Antibody recognition of the H15 domain of HMG-Y-related protein A

The antibody Fv in this study covers a largely helical surface, with its neighbouring loops, on the H15 domain of Arabidopsis thaliana HMG-Y-related protein A. All structures and binding outcomes are computed predictions, not laboratory measurements.

Target: SLPPYPQMIMEAIESLNDKNGCNKTTIAKHIESTQQTLPPSHMTLLSYHLNQMKKTGQLIMVKNNYMKPD

Starting antibody: VH: QVQLVESGGGVVRPGRSLRLSCAASGFTSNTRMQNWVRQAPGKGLEWVAYILYGGNNKYYRDSVKGRFTISRDDSKNTLYLQMNSLRTEDTAVYYCARNGDGYSYDDNDAVGMNVWGLGTTVTVSS VL: DIVMTQSPLSLSVTPGEPASISCRSSQSLVDDDDDDDLDWYLQKPGHSPQLLIYLISKPASGVPDRFSGSGSGTEYTLKISRVEAEDVGVYYCMQLHNKKITFGQGTKLEIK

Co-folded model of the target and the binder:
Amino acid sequence: SLPPYPQMIMEAIESLNDKNGCNKTTIAKHIESTQQTLPPSHMTLLSYHLNQMKKTGQLIMVKNNYMKPD
Amino acid sequence: QVQLVESGGGVVRPGRSLRLSCAASGFTSNTRMQNWVRQAPGKGLEWVAYILYGGNNKYYRDSVKGRFTISRDDSKNTLYLQMNSLRTEDTAVYYCARNGDGYSYDDNDAVGMNVWGLGTTVTVSS
Amino acid sequence: DIVMTQSPLSLSVTPGEPASISCRSSQSLVDDDDDDDLDWYLQKPGHSPQLLIYLISKPASGVPDRFSGSGSGTEYTLKISRVEAEDVGVYYCMQLHNKKITFGQGTKLEIK
């Protein structure tokens, strides 16, 4: 079954390991490449969970790029 | 069937402790954000604490920080609220609530606190 | 911390008539680089709260079409196009901001 979106997002950011962070499209493509089946609402859910992770301090966003906080 | 059942409420004097439990069924507790929300008699809803999936990120309302601890036991699929140094203003019905992930039941599974328990009553009085 | 102010605090409605509840946040999430978001919850008499609307305007599972949400910035509205007896209860708006969750004070809806 599909892992939770926060887990997939963190795995994507860690795997891509870009010092400038990753934008939503890049994170979405990584998830699409590692999962065989995604819900029809994938992009809406991705956006929701990225926003939630930002609001709960799990991620920061700089110029539309998401990264782990220091 | 997804269900949350709280227990551990009671009547205690100020300064004492209680531990609330919230047993989860129909989902694995550590895969979701879970919350404690309380409601004093005749009053509105008040968020107390949440714990994120994975169990290491915990946040509290200021008035309980340092006195209350939210935690989760994965082997028992159970969420806890340890309440120390209880005060009369902590008197309330305590609900546990789980956030949805938006996909488990097609596009109809909402995000937000979409599963709530029935509550357990905590009364702190002298 | 954000303060969520609901208006009115009490509402008495004739069955079949519309109702509107507003929620104002003391601070816009957009100003903090967060996207707008807001949930509405209903607590019927003697029951636990239930999610009604999420992401400002999306109905939760099983919520009738007569419920709709809208708004942005600091102002949000829940509308019921035709109030029914089963809609009685207390309505709460809720936001997550800066790691904390805040509920509005509640709006009690009654039938005339």

The prefixes H: and L: mark the heavy and light chains, each numbered sequentially, and unprefixed residues belong to the target. Each design is made from and compared with the reference, the best antibody so far.

The first design combines H:p.Asp101Gln, H:p.Gly102Ile and L:p.Leu29Asp, and predicted binding is greatly reduced. In the reference, H:Asp101 in CDR-H3 hydrogen-bonds through its backbone to His49, while H:Gly102 grazes Leu45 and L:Leu29 grazes Lys55. The mutant cannot be placed reliably, leaving the cause unresolved.

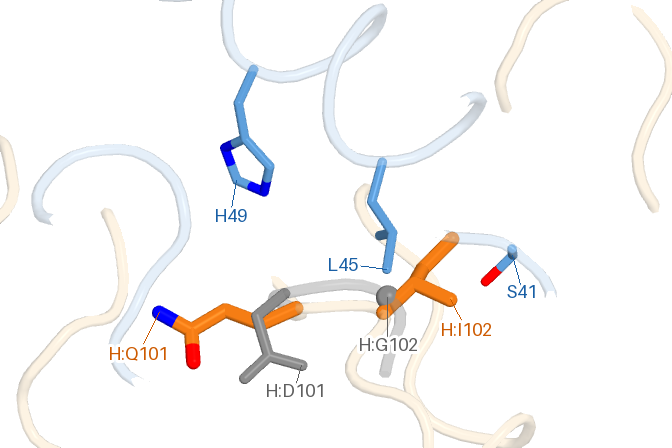
H:p.Gly102Ile and H:p.Asp101Gln near Ser41, Leu45 and His49, with old side chains gray, new ones orange and target residues blue. These views use one predicted model apiece and draw its polar contacts as dashes; the text goes by what most predictions agree on, which may be fewer bonds.

Together, H:p.Arg32Tyr, H:p.Asn99Asp and H:p.Val111Phe are expected to reduce affinity sharply. Of the original residues, only H:Val111 makes substantial contact, against helical Tyr48. A rigid phenyl ring might crowd that spot, but no dependable complex emerges to confirm this.

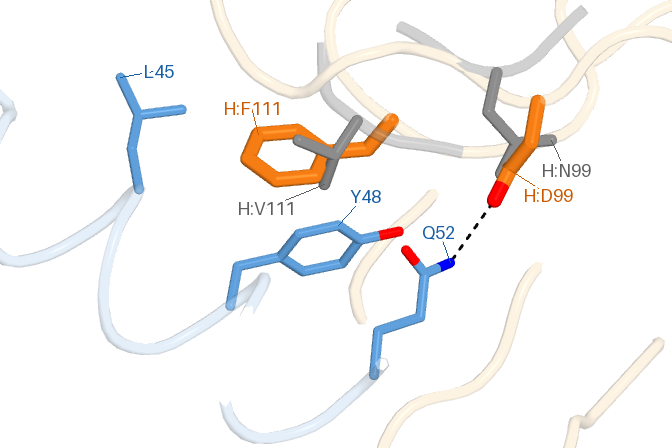
H:p.Val111Phe and H:p.Asn99Asp beside Leu45, Tyr48 and Gln52.

With H:p.Thr31Val, H:p.Tyr53Met and H:p.Gly102Tyr, predicted binding is essentially unchanged. Methionine gives up the packing and hydrogen bond between H:Tyr53 in CDR-H2 and Pro6, while H:Tyr102 reaches Ser1. The antibody shifts, and new CDR-H1 hydrogen bonds to Gln7 and Gln52 may offset those lost.

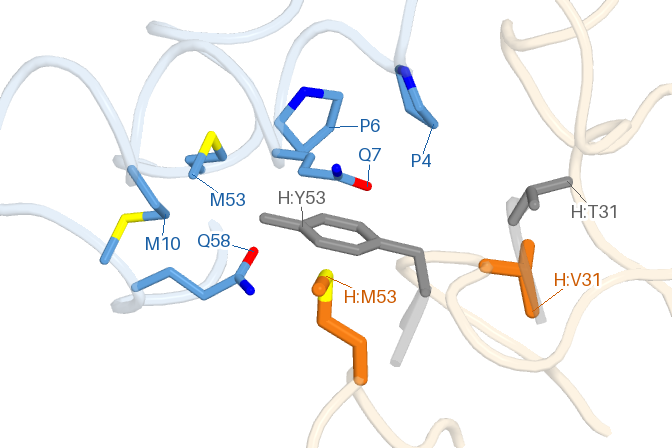
H:p.Tyr53Met and H:p.Thr31Val around Pro4, Pro6, Gln7 and Gln58.

The combination of H:p.Ser29Leu, H:p.Asp107Gly and H:p.Val111Leu leaves expected affinity about the same. The first two positions have no lasting target contact before or after, and leucine takes over valine's hydrophobic contact with Tyr48.

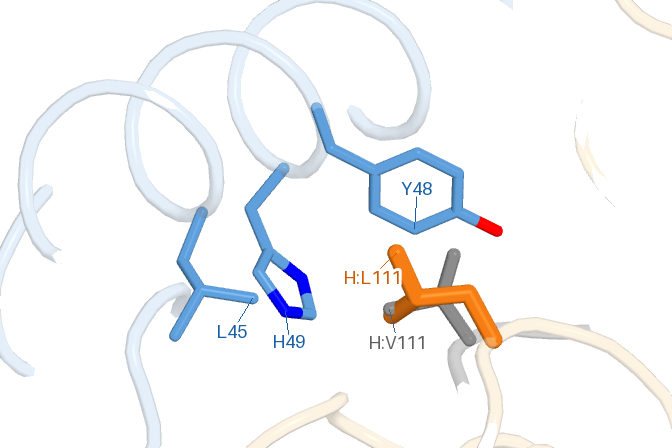
H:p.Val111Leu beside Leu45, Tyr48 and His49.

When H:p.Asp107Gly and H:p.Val111Leu accompany L:p.Asp35Asn, predicted binding holds level. The longer leucine spans Leu45 and Tyr48, but L:Asn35 in CDR-L1 lacks its predecessor's backbone hydrogen bond to Asn51, and CDR-H3 loses bonds to His49 and Pro3. Gains and losses plausibly cancel.

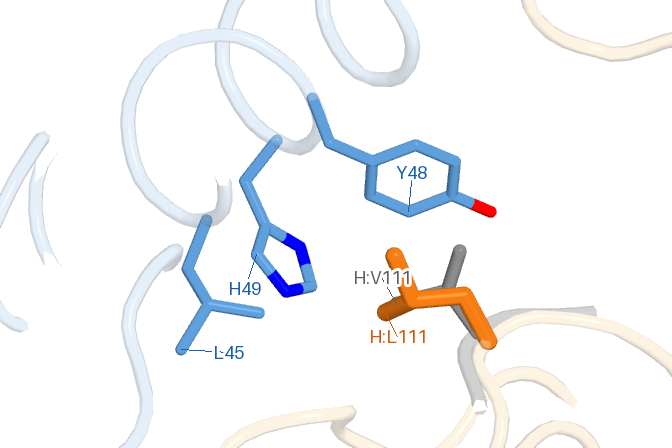
Leu45, Tyr48 and His49 around H:p.Val111Leu.

On its own, H:p.Tyr105Asp has no appreciable effect on predicted binding. Neither the ring nor the carboxylate steadily engages the target, which probably explains why this CDR-H3 position accepts such different chemistry.

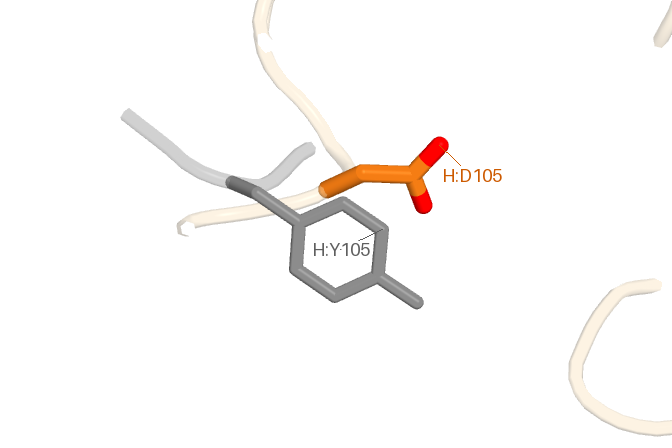
H:p.Tyr105Asp, with no target residue close enough to draw.

A design carrying H:p.Tyr53Ile, H:p.Asp101Asn and L:p.Asp34Gly is expected to reduce affinity severely. The replaced residues contact Pro6, His49 and Lys54 respectively, the last through a salt bridge. Separate parts of the interface thus change at once, and no trustworthy structure shows which matters.

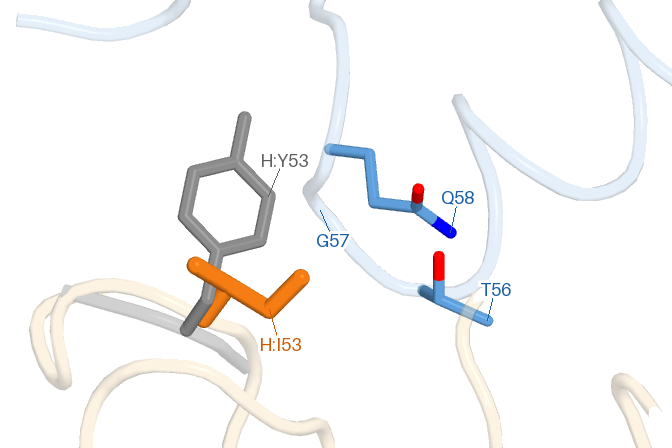
H:p.Tyr53Ile near Thr56, Gly57 and Gln58, with the old antibody laid onto the new pose.

After H:p.Gln34Met, predicted binding is effectively unchanged. This CDR-H1 position makes no persistent contact as either glutamine or methionine. Elsewhere, packing on Pro4 appears and the bridge from L:Asp34 to Lys54 disappears.

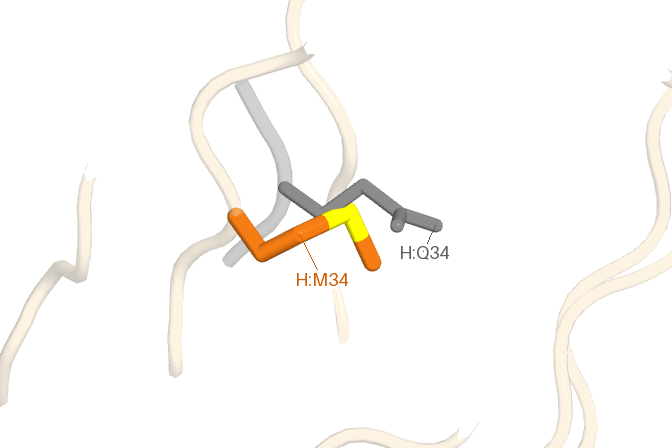
H:p.Gln34Met, with no target residue within drawing range.

Introducing H:p.Asp101Gln, L:p.Leu29Trp and L:p.Asn98Glu slightly reduces predicted binding. H:Gln101 keeps the hydrogen bond to His49, as a backbone interaction can, and both light-chain positions still only brush Lys55. Lost packing on Pro6, Leu45 and Lys54 may explain the decline. Glutamine at H:101 evidently does not always disrupt the complex.

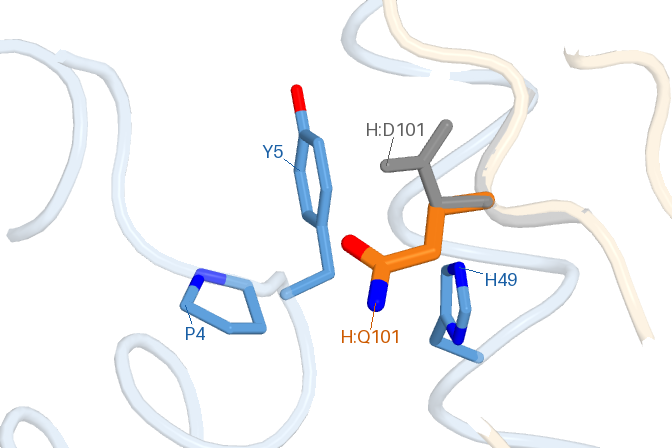
H:p.Asp101Gln with Pro4, Tyr5 and His49.

The mutations H:p.Leu52Thr, H:p.Tyr53Gln and H:p.Gly102Phe are together expected to reduce affinity. The CDR-H2 replacements still lie against Thr56, Gln58 and Pro6, and phenylalanine finds the nonpolar Leu2 and Pro39. However, the antibody moves and loses hydrogen bonds to Thr56, His49 and Pro3, which may outweigh the added packing.

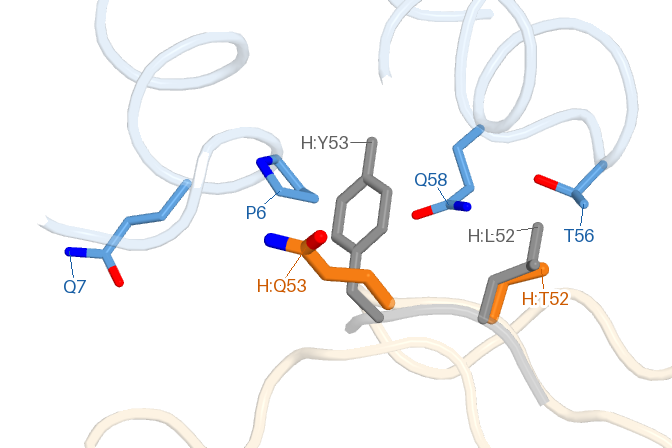
H:p.Tyr53Gln and H:p.Leu52Thr near Pro6, Gln7, Thr56 and Gln58, with the old antibody superposed on the new pose.

With H:p.Tyr103Ile alone, expected affinity stays much the same. The CDR-H3 tyrosine hydrogen-bonds to the backbone of Leu2 and Pro3 and rests against Leu2, Tyr5, Pro39 and Leu45. Isoleucine retains only the packing on Leu2 and Tyr5, suggesting that hydrophobic cover suffices here.

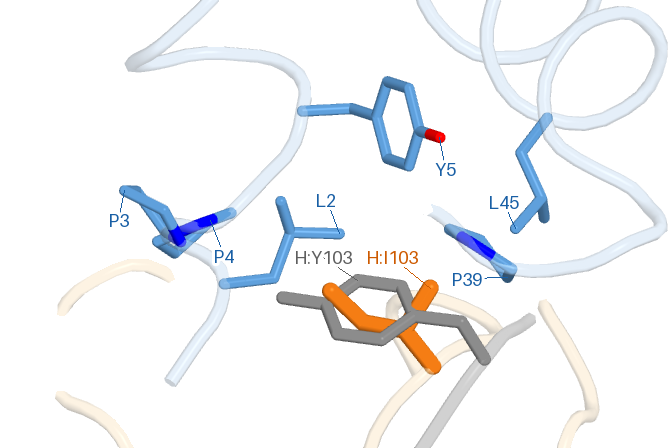
H:p.Tyr103Ile among Leu2, Pro3, Tyr5, Pro39 and Leu45.

Combining H:p.Asn30Ser, H:p.Tyr53Ile and L:p.Asp34Gly leaves predicted binding about unchanged. H:Ser30 stays off the target, H:Ile53 still covers Pro6, and L:Asp33 takes over the salt bridge to Lys54, so the acidic CDR-L1 appears to have spare partners for this lysine. The earlier design sharing the latter two mutations may therefore owe its severe loss to H:p.Asp101Asn in that combination, although no design isolates it.

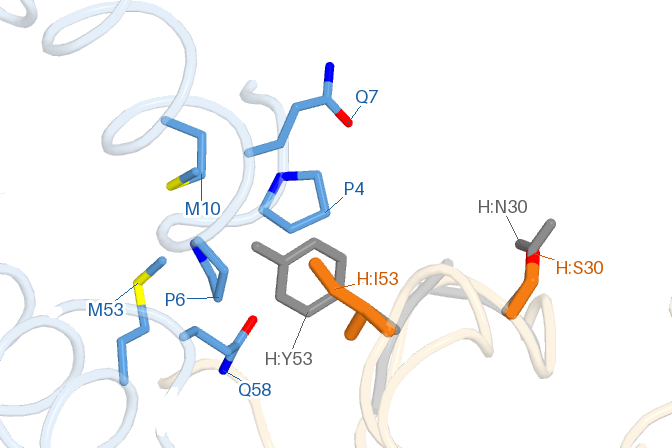
H:p.Tyr53Ile and H:p.Asn30Ser with Pro4, Pro6, Gln7 and Gln58.

For H:p.Tyr53Met, H:p.Asp107Asn and L:p.Lys99Leu, predicted binding is greatly reduced. L:Lys99 in CDR-L3 normally pairs its backbone with that of Lys55 and leans on Thr56. The mutant has no reliable placement. Earlier tolerance of H:Met53 and H:Gly107 casts suspicion on the light-chain mutation without proving it responsible.

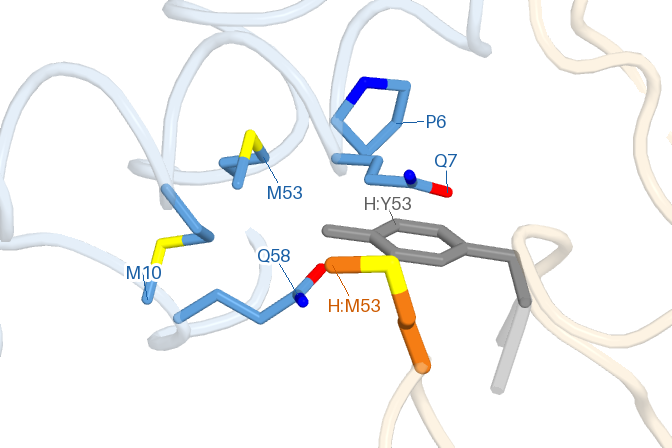
H:p.Tyr53Met near Pro6, Gln7, Met10, Met53 and Gln58.

The single mutation L:p.His97Glu is expected to enhance affinity. Histidine at this CDR-L3 position has no stable contact, whereas glutamate lies against Lys55 and forms a salt bridge with it. Pairing a carboxylate with this helical lysine probably supplies the gain, even though L:Asp34 releases Lys54. This design becomes the reference.

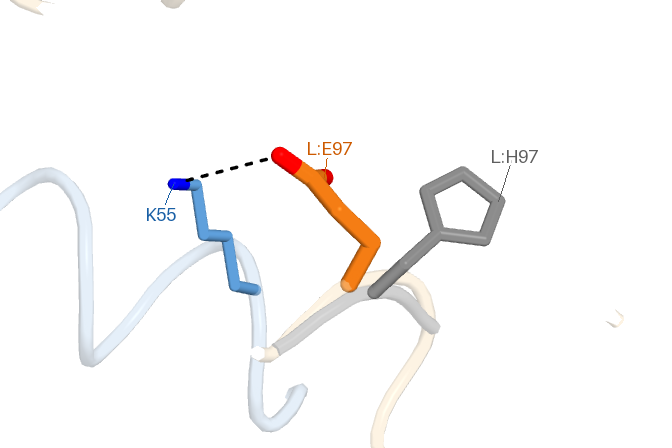
L:p.His97Glu beside Lys55.

Adding H:p.Tyr59Asn, L:p.Asp32Gln and L:p.Leu55Trp improves predicted binding. In CDR-L2, leucine touches only Tyr48, while the broad indole of tryptophan covers Thr44 as well, a helical turn away. This, with a new backbone hydrogen bond from L:Asp35 to Lys55, may outweigh losing H:Tyr59's bond to Thr56 and L:Asp32's contact with Met61. All three mutations pass into the reference.

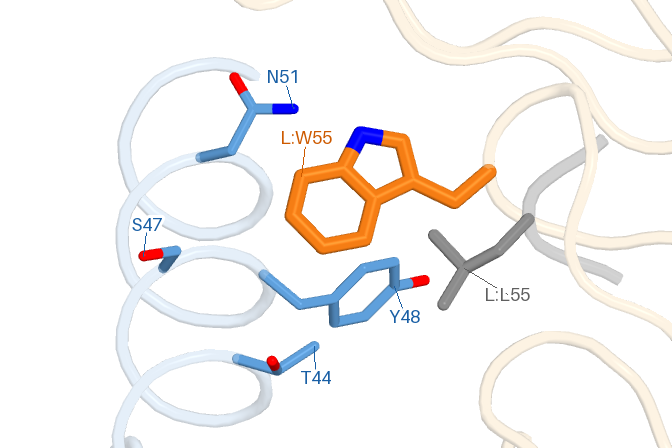
L:p.Leu55Trp with Thr44, Ser47, Tyr48 and Asn51.

A design with H:p.Gly112Val, L:p.Asn98Glu and L:p.Lys99Tyr shows a steep fall in predicted binding. The reference has H:Gly112 just touching Tyr48, L:Asn98 skimming Lys55, and L:Lys99 against Lys55 and Thr56. Added bulk might disturb these close approaches, but the modelled complex is too uncertain to tell.

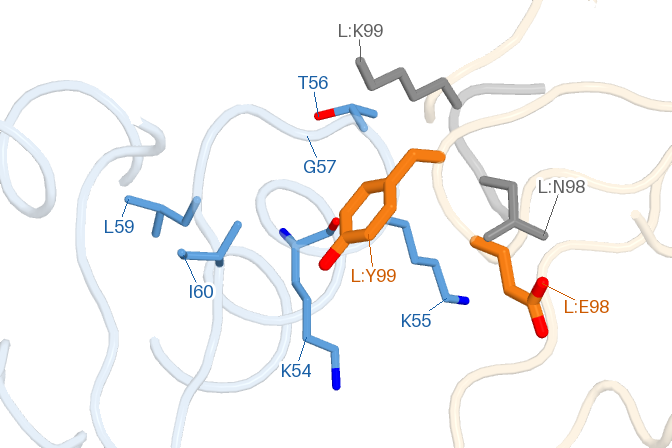
L:p.Lys99Tyr and L:p.Asn98Glu near Lys54, Lys55, Thr56 and Gly57.

Together, L:p.Leu38Val, L:p.Trp55Leu and L:p.Lys99Asn are expected to reduce affinity. Position L:38 remains out of contact, and L:Asn99 keeps the lysine's interactions while adding a hydrogen bond to the Gly57 backbone. The return to leucine uncovers Thr44, consistent with a useful role for tryptophan, although L:Asp33 also loses contact with Met61.

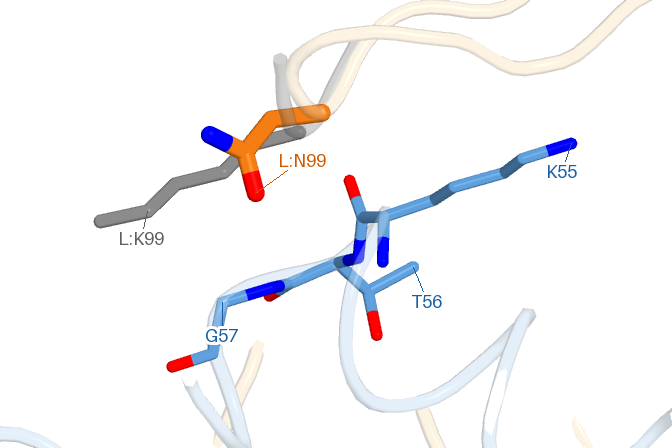
L:p.Lys99Asn alongside Lys55, Thr56 and Gly57.

With H:p.Thr31Ser, H:p.Asn57Arg and H:p.Val111Leu, predicted binding is slightly improved. The long arginine in CDR-H2 settles against Gln58, which asparagine hardly reaches, and leucine adds Leu45 to the Tyr48 contact. Position H:31 still only grazes Pro4. Since H:Leu111 also occurs in neutral designs, it cannot take sole credit. The reference acquires all three mutations.

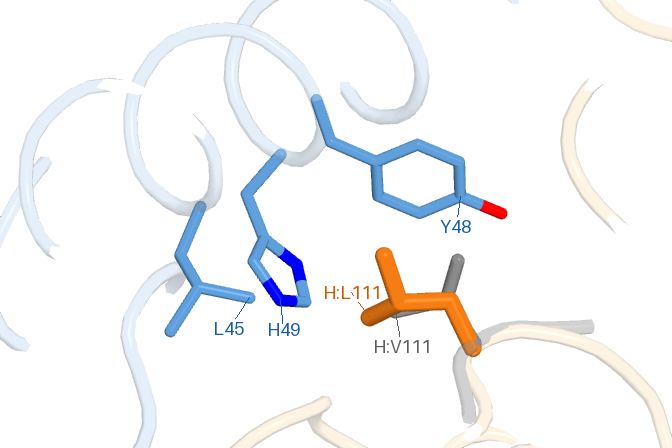
H:p.Val111Leu shown with Leu45, Tyr48 and His49.

Tested alone, H:p.Tyr53Ile leaves predicted binding practically unchanged. Tyrosine packs against Pro6 and Gln7 and hydrogen-bonds to the Pro6 backbone, whereas isoleucine meets the rings of Pro4 and Pro6. Nonpolar contact, perhaps helped by new contacts elsewhere with His49 and Lys54, appears to compensate. The reference keeps tyrosine.

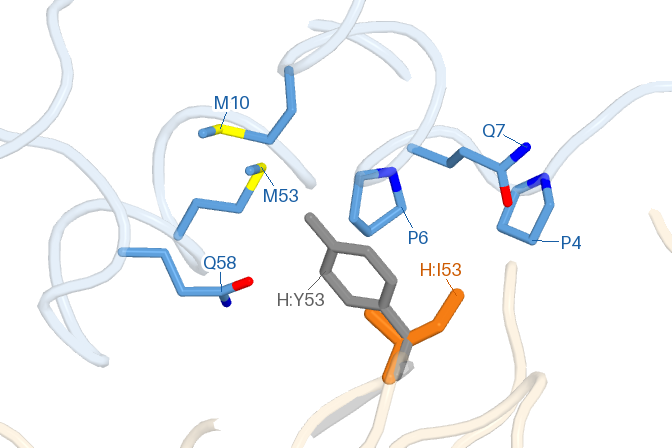
H:p.Tyr53Ile among Pro4, Pro6, Gln7 and Gln58.

The best design overall carries H:p.Thr31Ser, H:p.Asn57Arg, H:p.Tyr59Asn, H:p.Val111Leu, L:p.Asp32Gln, L:p.Leu55Trp and L:p.His97Glu. Its predicted binding is greatly improved over the start, and its interface is modelled with moderate confidence.

Final antibody: VH: QVQLVESGGGVVRPGRSLRLSCAASGFTSNSRMQNWVRQAPGKGLEWVAYILYGGNRKNYRDSVKGRFTISRDDSKNTLYLQMNSLRTEDTAVYYCARNGDGYSYDDNDALGMNVWGLGTTVTVSS VL: DIVMTQSPLSLSVTPGEPASISCRSSQSLVDQDDDDDLDWYLQKPGHSPQLLIYWISKPASGVPDRFSGSGSGTEYTLKISRVEAEDVGVYYCMQLENKKITFGQGTKLEIK

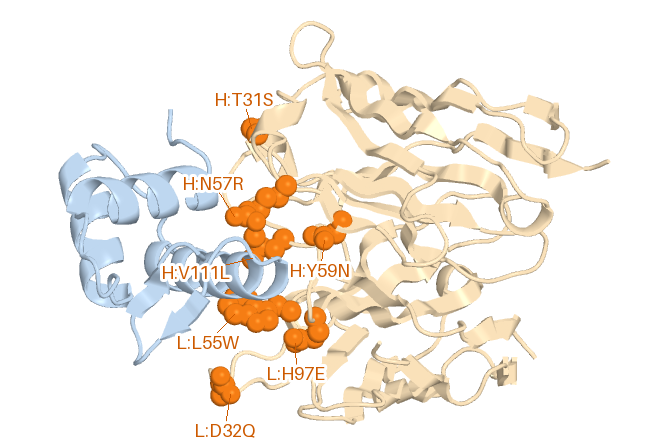
The whole final complex, with the target pale blue, the antibody pale orange and side chains that differ from the start as orange spheres.

For this target, the predictions favor acidic side chains facing Lys54 and Lys55. The clearest evidence is L:Glu97 against Lys55, while L:Asp31 and L:Asp33 serve Lys54. They also favor broad hydrophobic cover of Thr44, Leu45 and Tyr48, supplied by L:Trp55 and H:Leu111, and perhaps a long side chain such as H:Arg57 at Gln58, though these gains all come in combinations. H:Tyr50, H:Leu52 and L:Leu96 surround Thr56, and near the target's amino terminus either tyrosine or isoleucine serves at H:53 or H:103.

The predictions also favor keeping H:Asp101 and L:Lys99, whose backbones bond to His49 and Lys55. Every design replacing either fares worse, although none replaces it alone. Bulkier residues such as H:Phe111 and H:Val112 occur only in combinations with large predicted losses and warrant caution, as does extra packing that shifts the antibody away from its existing hydrogen bonds.